The target was alkylhydroperoxidase from Pseudomonadota.

Target sequence: MTDMHAPVTHEQNDPELIGHLGQVHPMMETRGLAPSLSALIELRASQINQCAYCVNMHVTEARKAGVPQEKLDKVIVWRHTNTFDDAERAVLAWTEALTKLDHHTDYASLRGTLRQHFSEHEITIITTDIAMINMWNRIQVSKH

Starting nanobody, numbered sequentially rather than by an antibody scheme: EVQLVESGGGLVQAGGSLRLSCVASGISFKNRTLAWYRQPPGNERDWVATIGYMFTAQADSVKGRFTVSRDNAKNTLYLQMNSLEPEDTATYYCWDDANQIWGQGTLVTVSS

Structure prediction before any mutation:
């Protein structure tokens, strides 16, 4: 049976290629990105990109990393709560900016806020994590 | 150096089940791309299953019967093999993509 509208299961078709894409993540873990911060980045980007599989996965991983349920419930409205500290808020703003890519975004201002909390190396790792989850969101959403 | 050690192989009747394990020293399996391959007697190694960052995949010949998984707390990769057939007889190998290394292998024999 061939359904012309059936999703393409990329990992089934080329597990080596898809597997190699994933090897960035163990490397990023060794560079000191806190698992709780990574969980917020990945959950928020996945919500914006509306990846159901990704949201489920990142909620599960965030709970394993000890992120309180209150934070998970409120990530989607982070601007309007007092749940997140200034460093987390800077990262969430950066995550939204790099996910939406609005033409008028002031990246320099957002980056200045990040520098108040993170080294340039940490900002590189944060930025790379945002880019990687957006890539995975696209791969997964393509299967909707 | 990283070493991979498989276990859980043995003799089993057709229709039966086995669970293979692979443990590693020197690396964490979390989020890593790992795979199972098998080598039937007198043949080349064939891909069986892969687990990666956000996915698992299985060869068509084992889809629905074999499941790859990992337990990060135990740093262990598993292959759950159900509904085994004589054609599944092979030495099964664990493979770590990042270091491009194989384990020693564990023999599975499925009797008819």
């Amino acid at each position: 049976m061939t359904d012309m509208h059936a999703p393409v299961t990329h990992e089934q078709n080329d597990p080596e290629l898809i597997g190699h894409l994933g090897q960035v993540h163990p490397m990023m873990e060794t560079r000191g990105l806190a698992p709780s911060l990574s969980a917020l980045i990945e959950l928020r980007a996945s919500q914006i990109n509306q990846c159901a599989y990704c949201v489920n996965m990142h909620v599960t991983e965030a709970r394993k990393a000890g992120v309180p349920q209150e934070k998970l419930d409120k990530v989607i409205v982070w601007r309007h709560t007092n749940t997140f500290d200034d460093a987390e808020r800077a990262v969430l703003a950066w995550t939204e900016a790099l996910t939406k890519l609005d033409h008028h975004t002031d990246y320099a201002s957002l980056r200045g806020t990040l520098r108040q909390h993170f080294s340039e190396h940490e900002i590189t790792i944060i930025t790379t994590d945002i880019a990687m989850i957006n890539m995975w969101n696209r791969i997964q959403v393509s299967k909707h | 150096e990283v070493q991979l050690v498989e276990s859980g192989g043995g003799l089993v009747q057709a229709g039966g089940s086995l669970r293979l394990s692979c443990v590693a020293s020197g690396i964490s399996f979390k989020n890593r791309t790992l795979a199972w391959y098998r080598q039937p007697p007198g043949n080349e190694r064939d891909w069986v299953a892969t687990i990666g960052y956000m996915f698992t995949a299985q060869a068509d010949s084992v889809k629905g019967r074999f499941t790859v998984s990992r337990d990060n707390a135990k740093n262990t990769l598993y292959l759950q093999m159900n509904s085994l057939e004589p054609e599944d007889t092979a030495t099964y190998y664990c493979w770590d993509d990042a270091n491009q290394i194989w384990g020693q292998g564990t023999l599975v024999t499925v009797s008819s």

All structures and binding outcomes described here were predicted by computation, and none was measured in an assay.

The first variant changed D to L at position 97 and A to G at position 98, both in CDR3. D97 had hydrogen-bonded to target H20, while A98 only grazed target Q23. Predicted affinity rose sharply, and the variant became the parent. L97 packed against target G19 and H20, and G98 stayed marginal. Leucine probably suited the exposed patch that a glycine leaves on a helix, although the mutations were not tested separately.

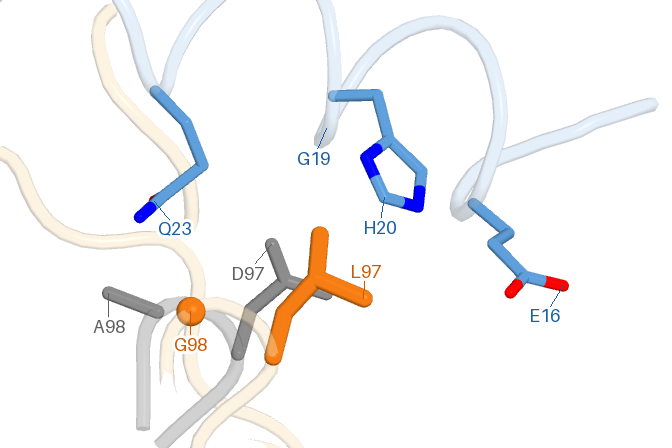
D to L at position 97 and A to G at 98 near target G19, H20 and Q23, with old side chains gray, new ones orange and target residues blue. Dashes in these pictures mark polar contacts in a single prediction; the description keeps to bonds found in a majority of the models.

The next variant combined N to E at position 31, M to V at 54 and A to Y at 57. N31 had touched target P26 and hydrogen-bonded to E29, M54 had rested on target Y53, M57 and W136, and A57 on target E11 and Q12. Computed binding went down steeply. No reliable pose emerged, so charge repulsion from target E29, lost methionine packing and crowding at position 57 remained conjectures.

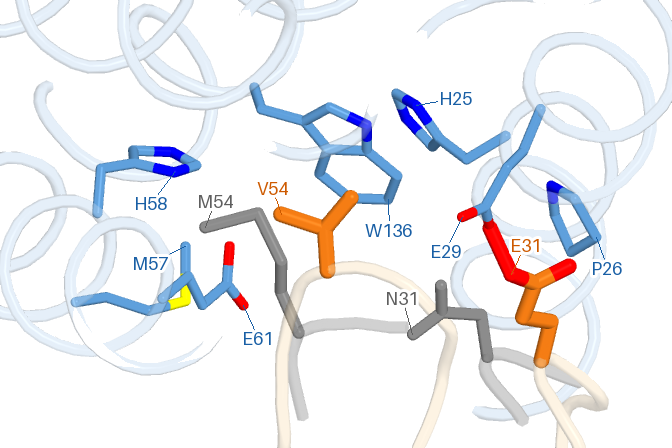
M to V at position 54 and N to E at 31, with target E29, M57 and W136.

N to G at position 31 was tried with Y to F at 53 and L to R at 97. The original residues had contacted target P26 and E29, H25 and W136, and G19 and H20, respectively. The combination was predicted to be very harmful. F53 kept the ring contacts and R97 hydrogen-bonded to target H20, but the bond to target E29 and the packing of position 97 on G19 disappeared. Either loss may have contributed.

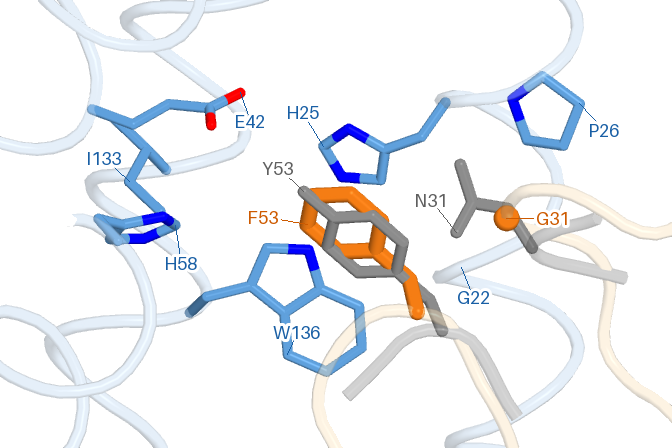
Y to F at position 53 and N to G at 31, with target H25, P26 and W136.

A single mutation, Y to L at position 53, replaced the CDR2 ring that lay against target H25 and W136. Predicted affinity fell sharply. L53 retained target H25 but not W136, and binder M54 lost its packing on target Y53. Leucine was probably too short to span the site.

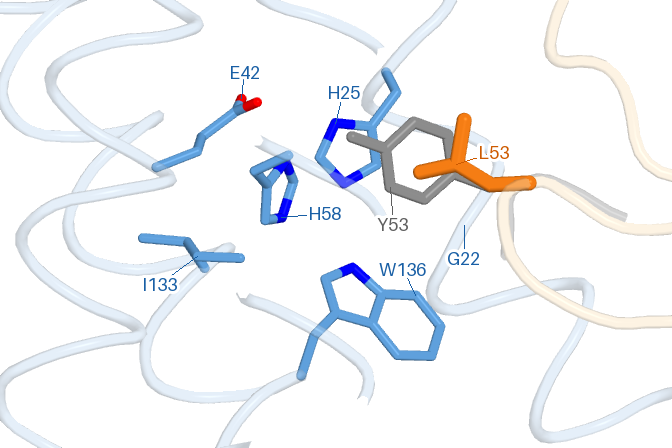
Y to L at position 53, with target H25, H58 and W136.

L to F at position 97 enlarged the residue covering target G19 and H20. This was expected to reduce affinity. F97 additionally reached target E16 and Q23, but binder N31 and T50 came away from target P26 and P15. The bulkier ring may have shifted the binder, trading distant contacts for local ones.

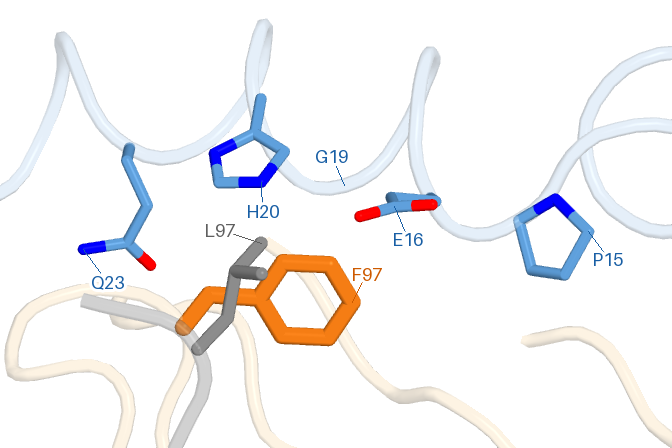
L to F at position 97, with target E16, G19, H20 and Q23.

Within CDR2, Y to V at position 53 was combined with F to Y at 55 and T to N at 56. Binder Y53 had met target H25 and W136, F55 had covered target E11, I18 and G19, and T56 had brushed target E11 and Q12. Predicted affinity decreased greatly. The complex could not be modelled with confidence, although losing the ring at position 53 was a plausible contributor.

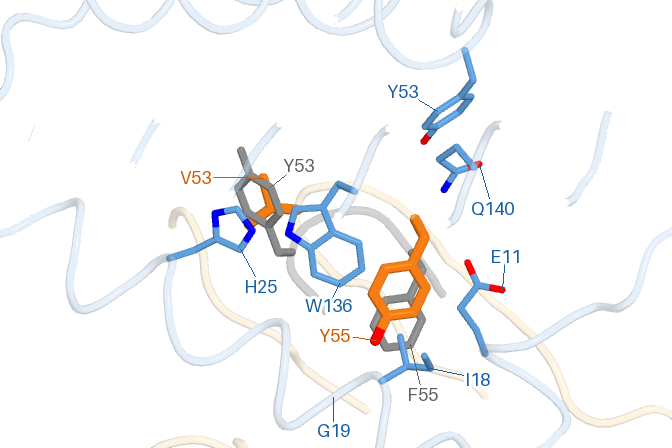
F to Y at position 55 and Y to V at 53, with target E11, I18, H25 and W136.

Another variant paired K to L at position 30 with Y to R at 53. The lysine had lightly touched target P26 and E29, and the tyrosine had packed against target H25 and W136. Computed binding went down. L30 made no lasting contact, whereas R53 hydrogen-bonded to target H25 and formed salt bridges with E42 and E61. These apparently did not offset the losses, which included its contact with target W136.

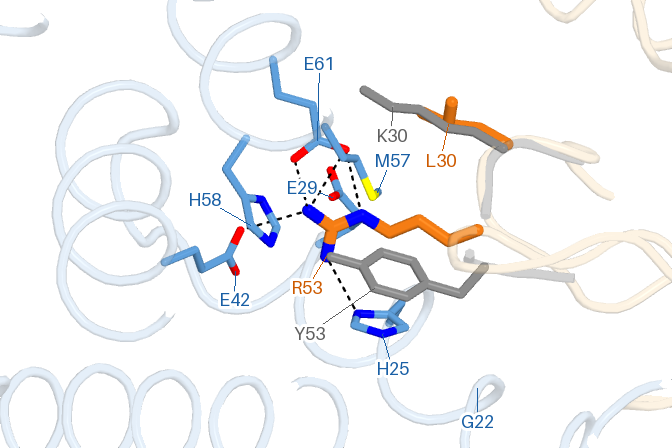
Y to R at position 53 and K to L at 30, with target H25, E29, E42 and E61.

G to P at position 98 altered a residue that scarcely reached target Q23. The mutation was predicted to be harmless but brought no gain, and it was not kept. P98 packed against target Q23 while binder R32 and L97 lost target P26 and G19, suggesting an even exchange.

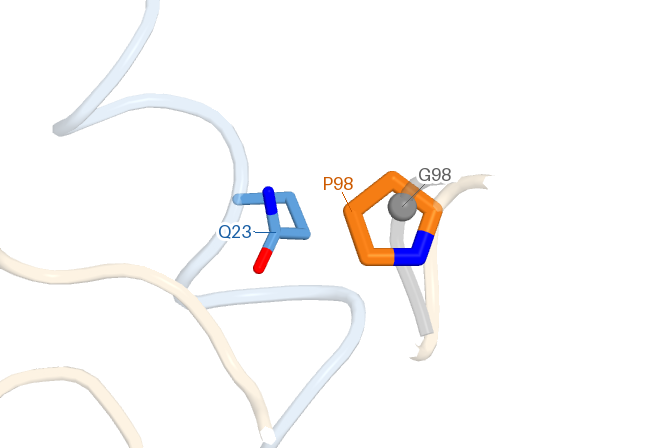
G to P at position 98, with target Q23.

Y to H at position 53 put a smaller, more polar ring in place of the one touching target H25 and W136. Predicted affinity decreased. H53 reached only target H25, and binder M54 lost its packing and backbone hydrogen bond with target Y53. As with leucine, a smaller residue seemed to unsettle its neighbour too.

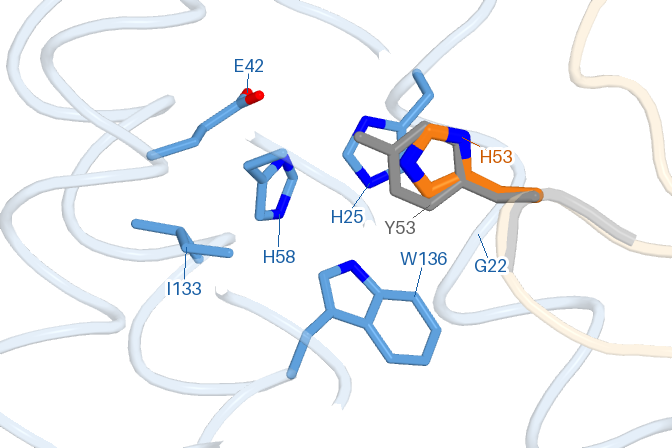
Y to H at position 53, with target H25, H58 and W136.

F to L at position 55 was combined with L to P at 97 and G to S at 98. F55 had contacted target E11, I18 and G19, L97 had covered target G19 and H20, and G98 had skimmed target Q23. These mutations were expected to reduce affinity greatly. S98 hydrogen-bonded to target Q23, but binder T33 lost a bond to that residue, and neither L55 nor P97 covered target G19. Proline may also have distorted CDR3.

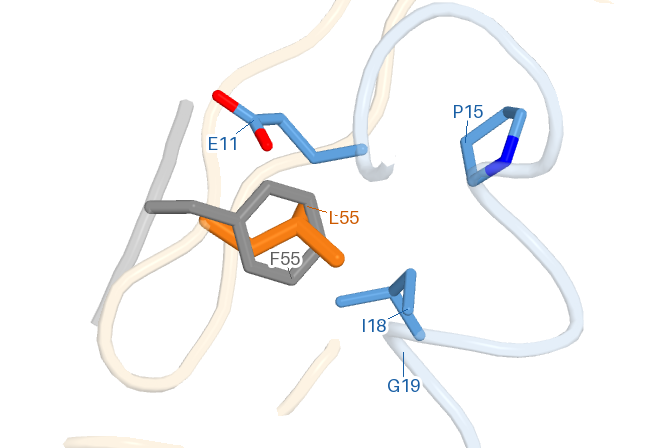
F to L at position 55, with target E11, P15, I18 and G19.

F to Q at position 55 exchanged the ring on target E11, I18 and G19 for a polar side chain. Computed binding was essentially unchanged, and the parent was retained. Q55 still packed against target E11 and I18, and binder W47 and D60 gained contacts with target Q12. An aromatic ring therefore appeared dispensable here.

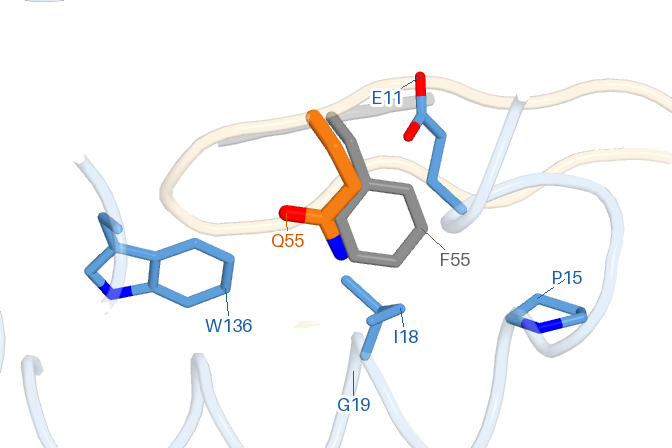
F to Q at position 55, with target E11, I18 and G19.

The following variant carried K to R at position 30, N to R at 31 and F to L at 55. K30 had grazed target P26 and E29, N31 had engaged both more closely, and F55 had lain on target E11, I18 and G19. Predicted affinity increased, making this the new parent. R30 formed salt bridges with target E29 and E61, and R31 with E29, E42 and E61, while L55 packed against target E11, P15 and I18. Long, positive CDR1 side chains likely complemented the acidic cluster, though no mutation was isolated.

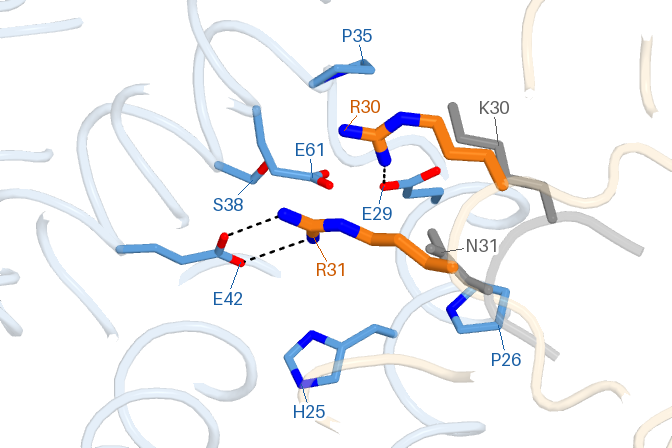
N to R at position 31 and K to R at 30, with target E29, E42 and E61.

On this parent, R to H at position 32 accompanied L to N at 55. R32 had leaned on target P26, and L55 on target E11, P15 and I18. A large fall in predicted affinity followed. H32 kept target P26, and N55 lost only target P15. A short polar residue may have suited that patch poorly, but the contacts did not explain so large an effect.

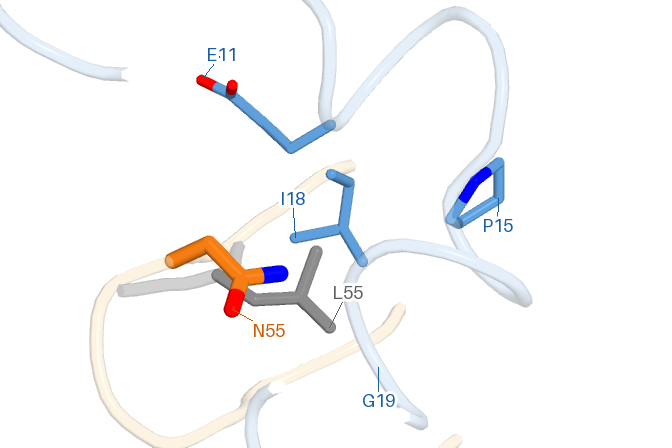
L to N at position 55, with target E11, P15 and I18.

Q to Y at position 58 changed a residue that made a backbone hydrogen bond to target Q12. Predicted affinity held about steady, and the mutation was not carried forward. Y58 made the same bond, which presumably depended little on the side chain.

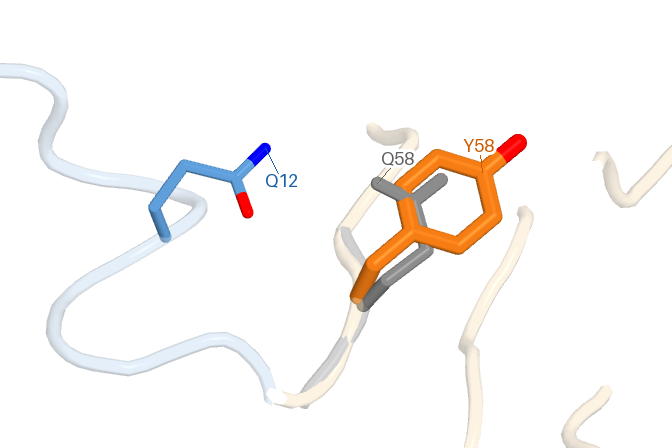
Q to Y at position 58, with target Q12.

R to Y at position 32 replaced the CDR1 residue resting on target P26. It was expected to enhance affinity, and the variant became the parent. Y32 packed against both Q23 and P26 of the target, probably because its flat ring covered more of the helix. Binder Y53 also gained a hydrogen bond to target H58, although R31 lost its salt bridge with target E29.

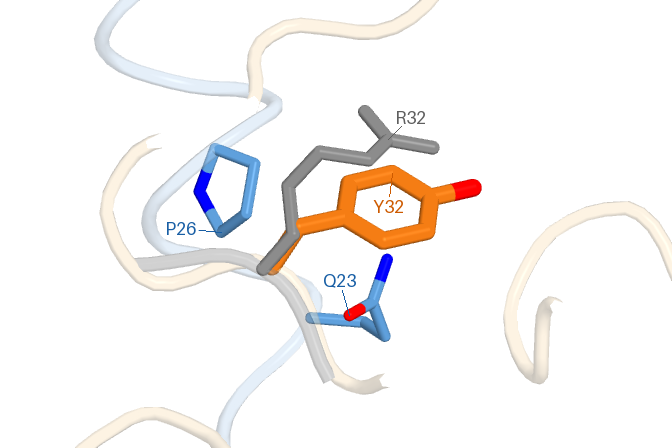
R to Y at position 32, with target Q23 and P26.

S to K at position 28 was paired with Y to D at 53. S28 had sat at the fringe of target P26, E29 and T30, while the tyrosine had contacted target H25, M57, H58 and W136. The pair was predicted to be strongly harmful. K28 stayed peripheral, D53 kept only target H25, and binder R31 lost its bridge to target E61. Aspartate probably underfilled the site and brought negative charge toward the target's glutamates.

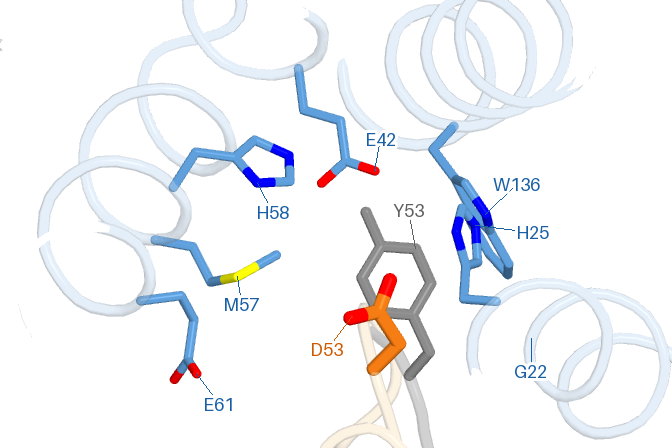
Y to D at position 53, with target H25, E42, E61 and W136.

L to F at position 55 was tested with T to D at 56. L55 had packed against target E11, P15 and I18, and T56 had just reached target E11. Computed binding went far down. F55 traded target P15 for G19 and W136, while binder R31 and Y53 lost their bonds to target E61 and H58. D56 remained near target E11, where like charges may have repelled.

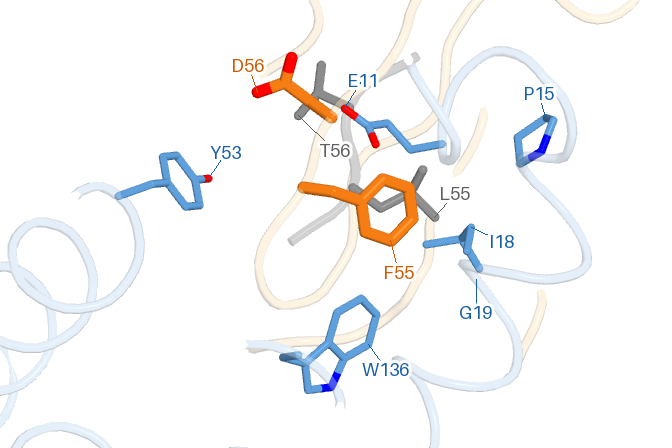
L to F at position 55 and T to D at 56, with target E11, P15, I18 and W136.

R to H at position 31 was also tested with L to F at 55. R31 had bridged to target E42 and E61, and L55 had touched target E11, P15 and I18. Predicted affinity fell steeply. F55 preserved those contacts and added target G19, whereas H31 touched target P26 and hydrogen-bonded to E29 without forming salt bridges. The lost charge pairing was the likelier cause, though it was not tested alone.

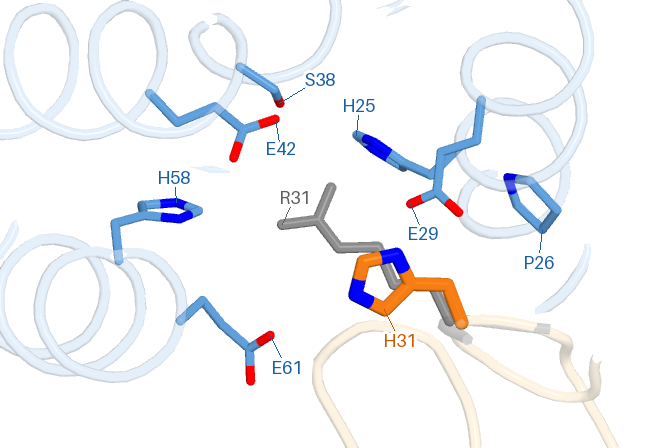
R to H at position 31, with target P26, E29, E42 and E61.

The best design overall carried R30, R31, Y32, L55, L97 and G98, and its predicted affinity was far above that of the starting nanobody.

Final sequence: EVQLVESGGGLVQAGGSLRLSCVASGISFRRYTLAWYRQPPGNERDWVATIGYMLTAQADSVKGRFTVSRDNAKNTLYLQMNSLEPEDTATYYCWDLGNQIWGQGTLVTVSS

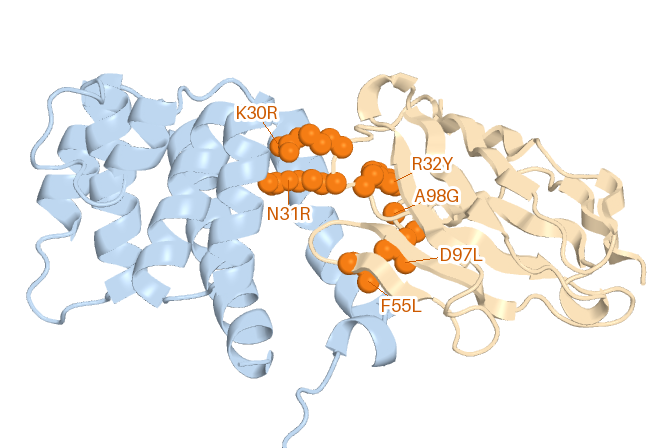
The final complex, with the target pale blue, the binder pale orange and side chains that differ from the start as orange spheres.

The predictions favored a binder with arginines at positions 30 and 31 facing target E29, E42 and E61, a tyrosine at 32 across target Q23 and P26, and a medium-sized aliphatic residue at 97 over target G19 and H20. Support for the arginines came only from combined mutations. In CDR2, they favored tyrosine at 53 against target H25, M57, H58 and W136, beside methionine at 54, while binder T33 supplied hydrogen bonds to target G19 and Q23. Position 55 carried leucine against target E11, P15 and I18 but had also tolerated glutamine, and positions 58 and 98 accepted the single changes tried. The predictions argued against smaller residues at 53 and a bulkier ring at 97 and, less directly, against proline at 97, loss of the positive charge at 31, and acidic side chains near the target's glutamates.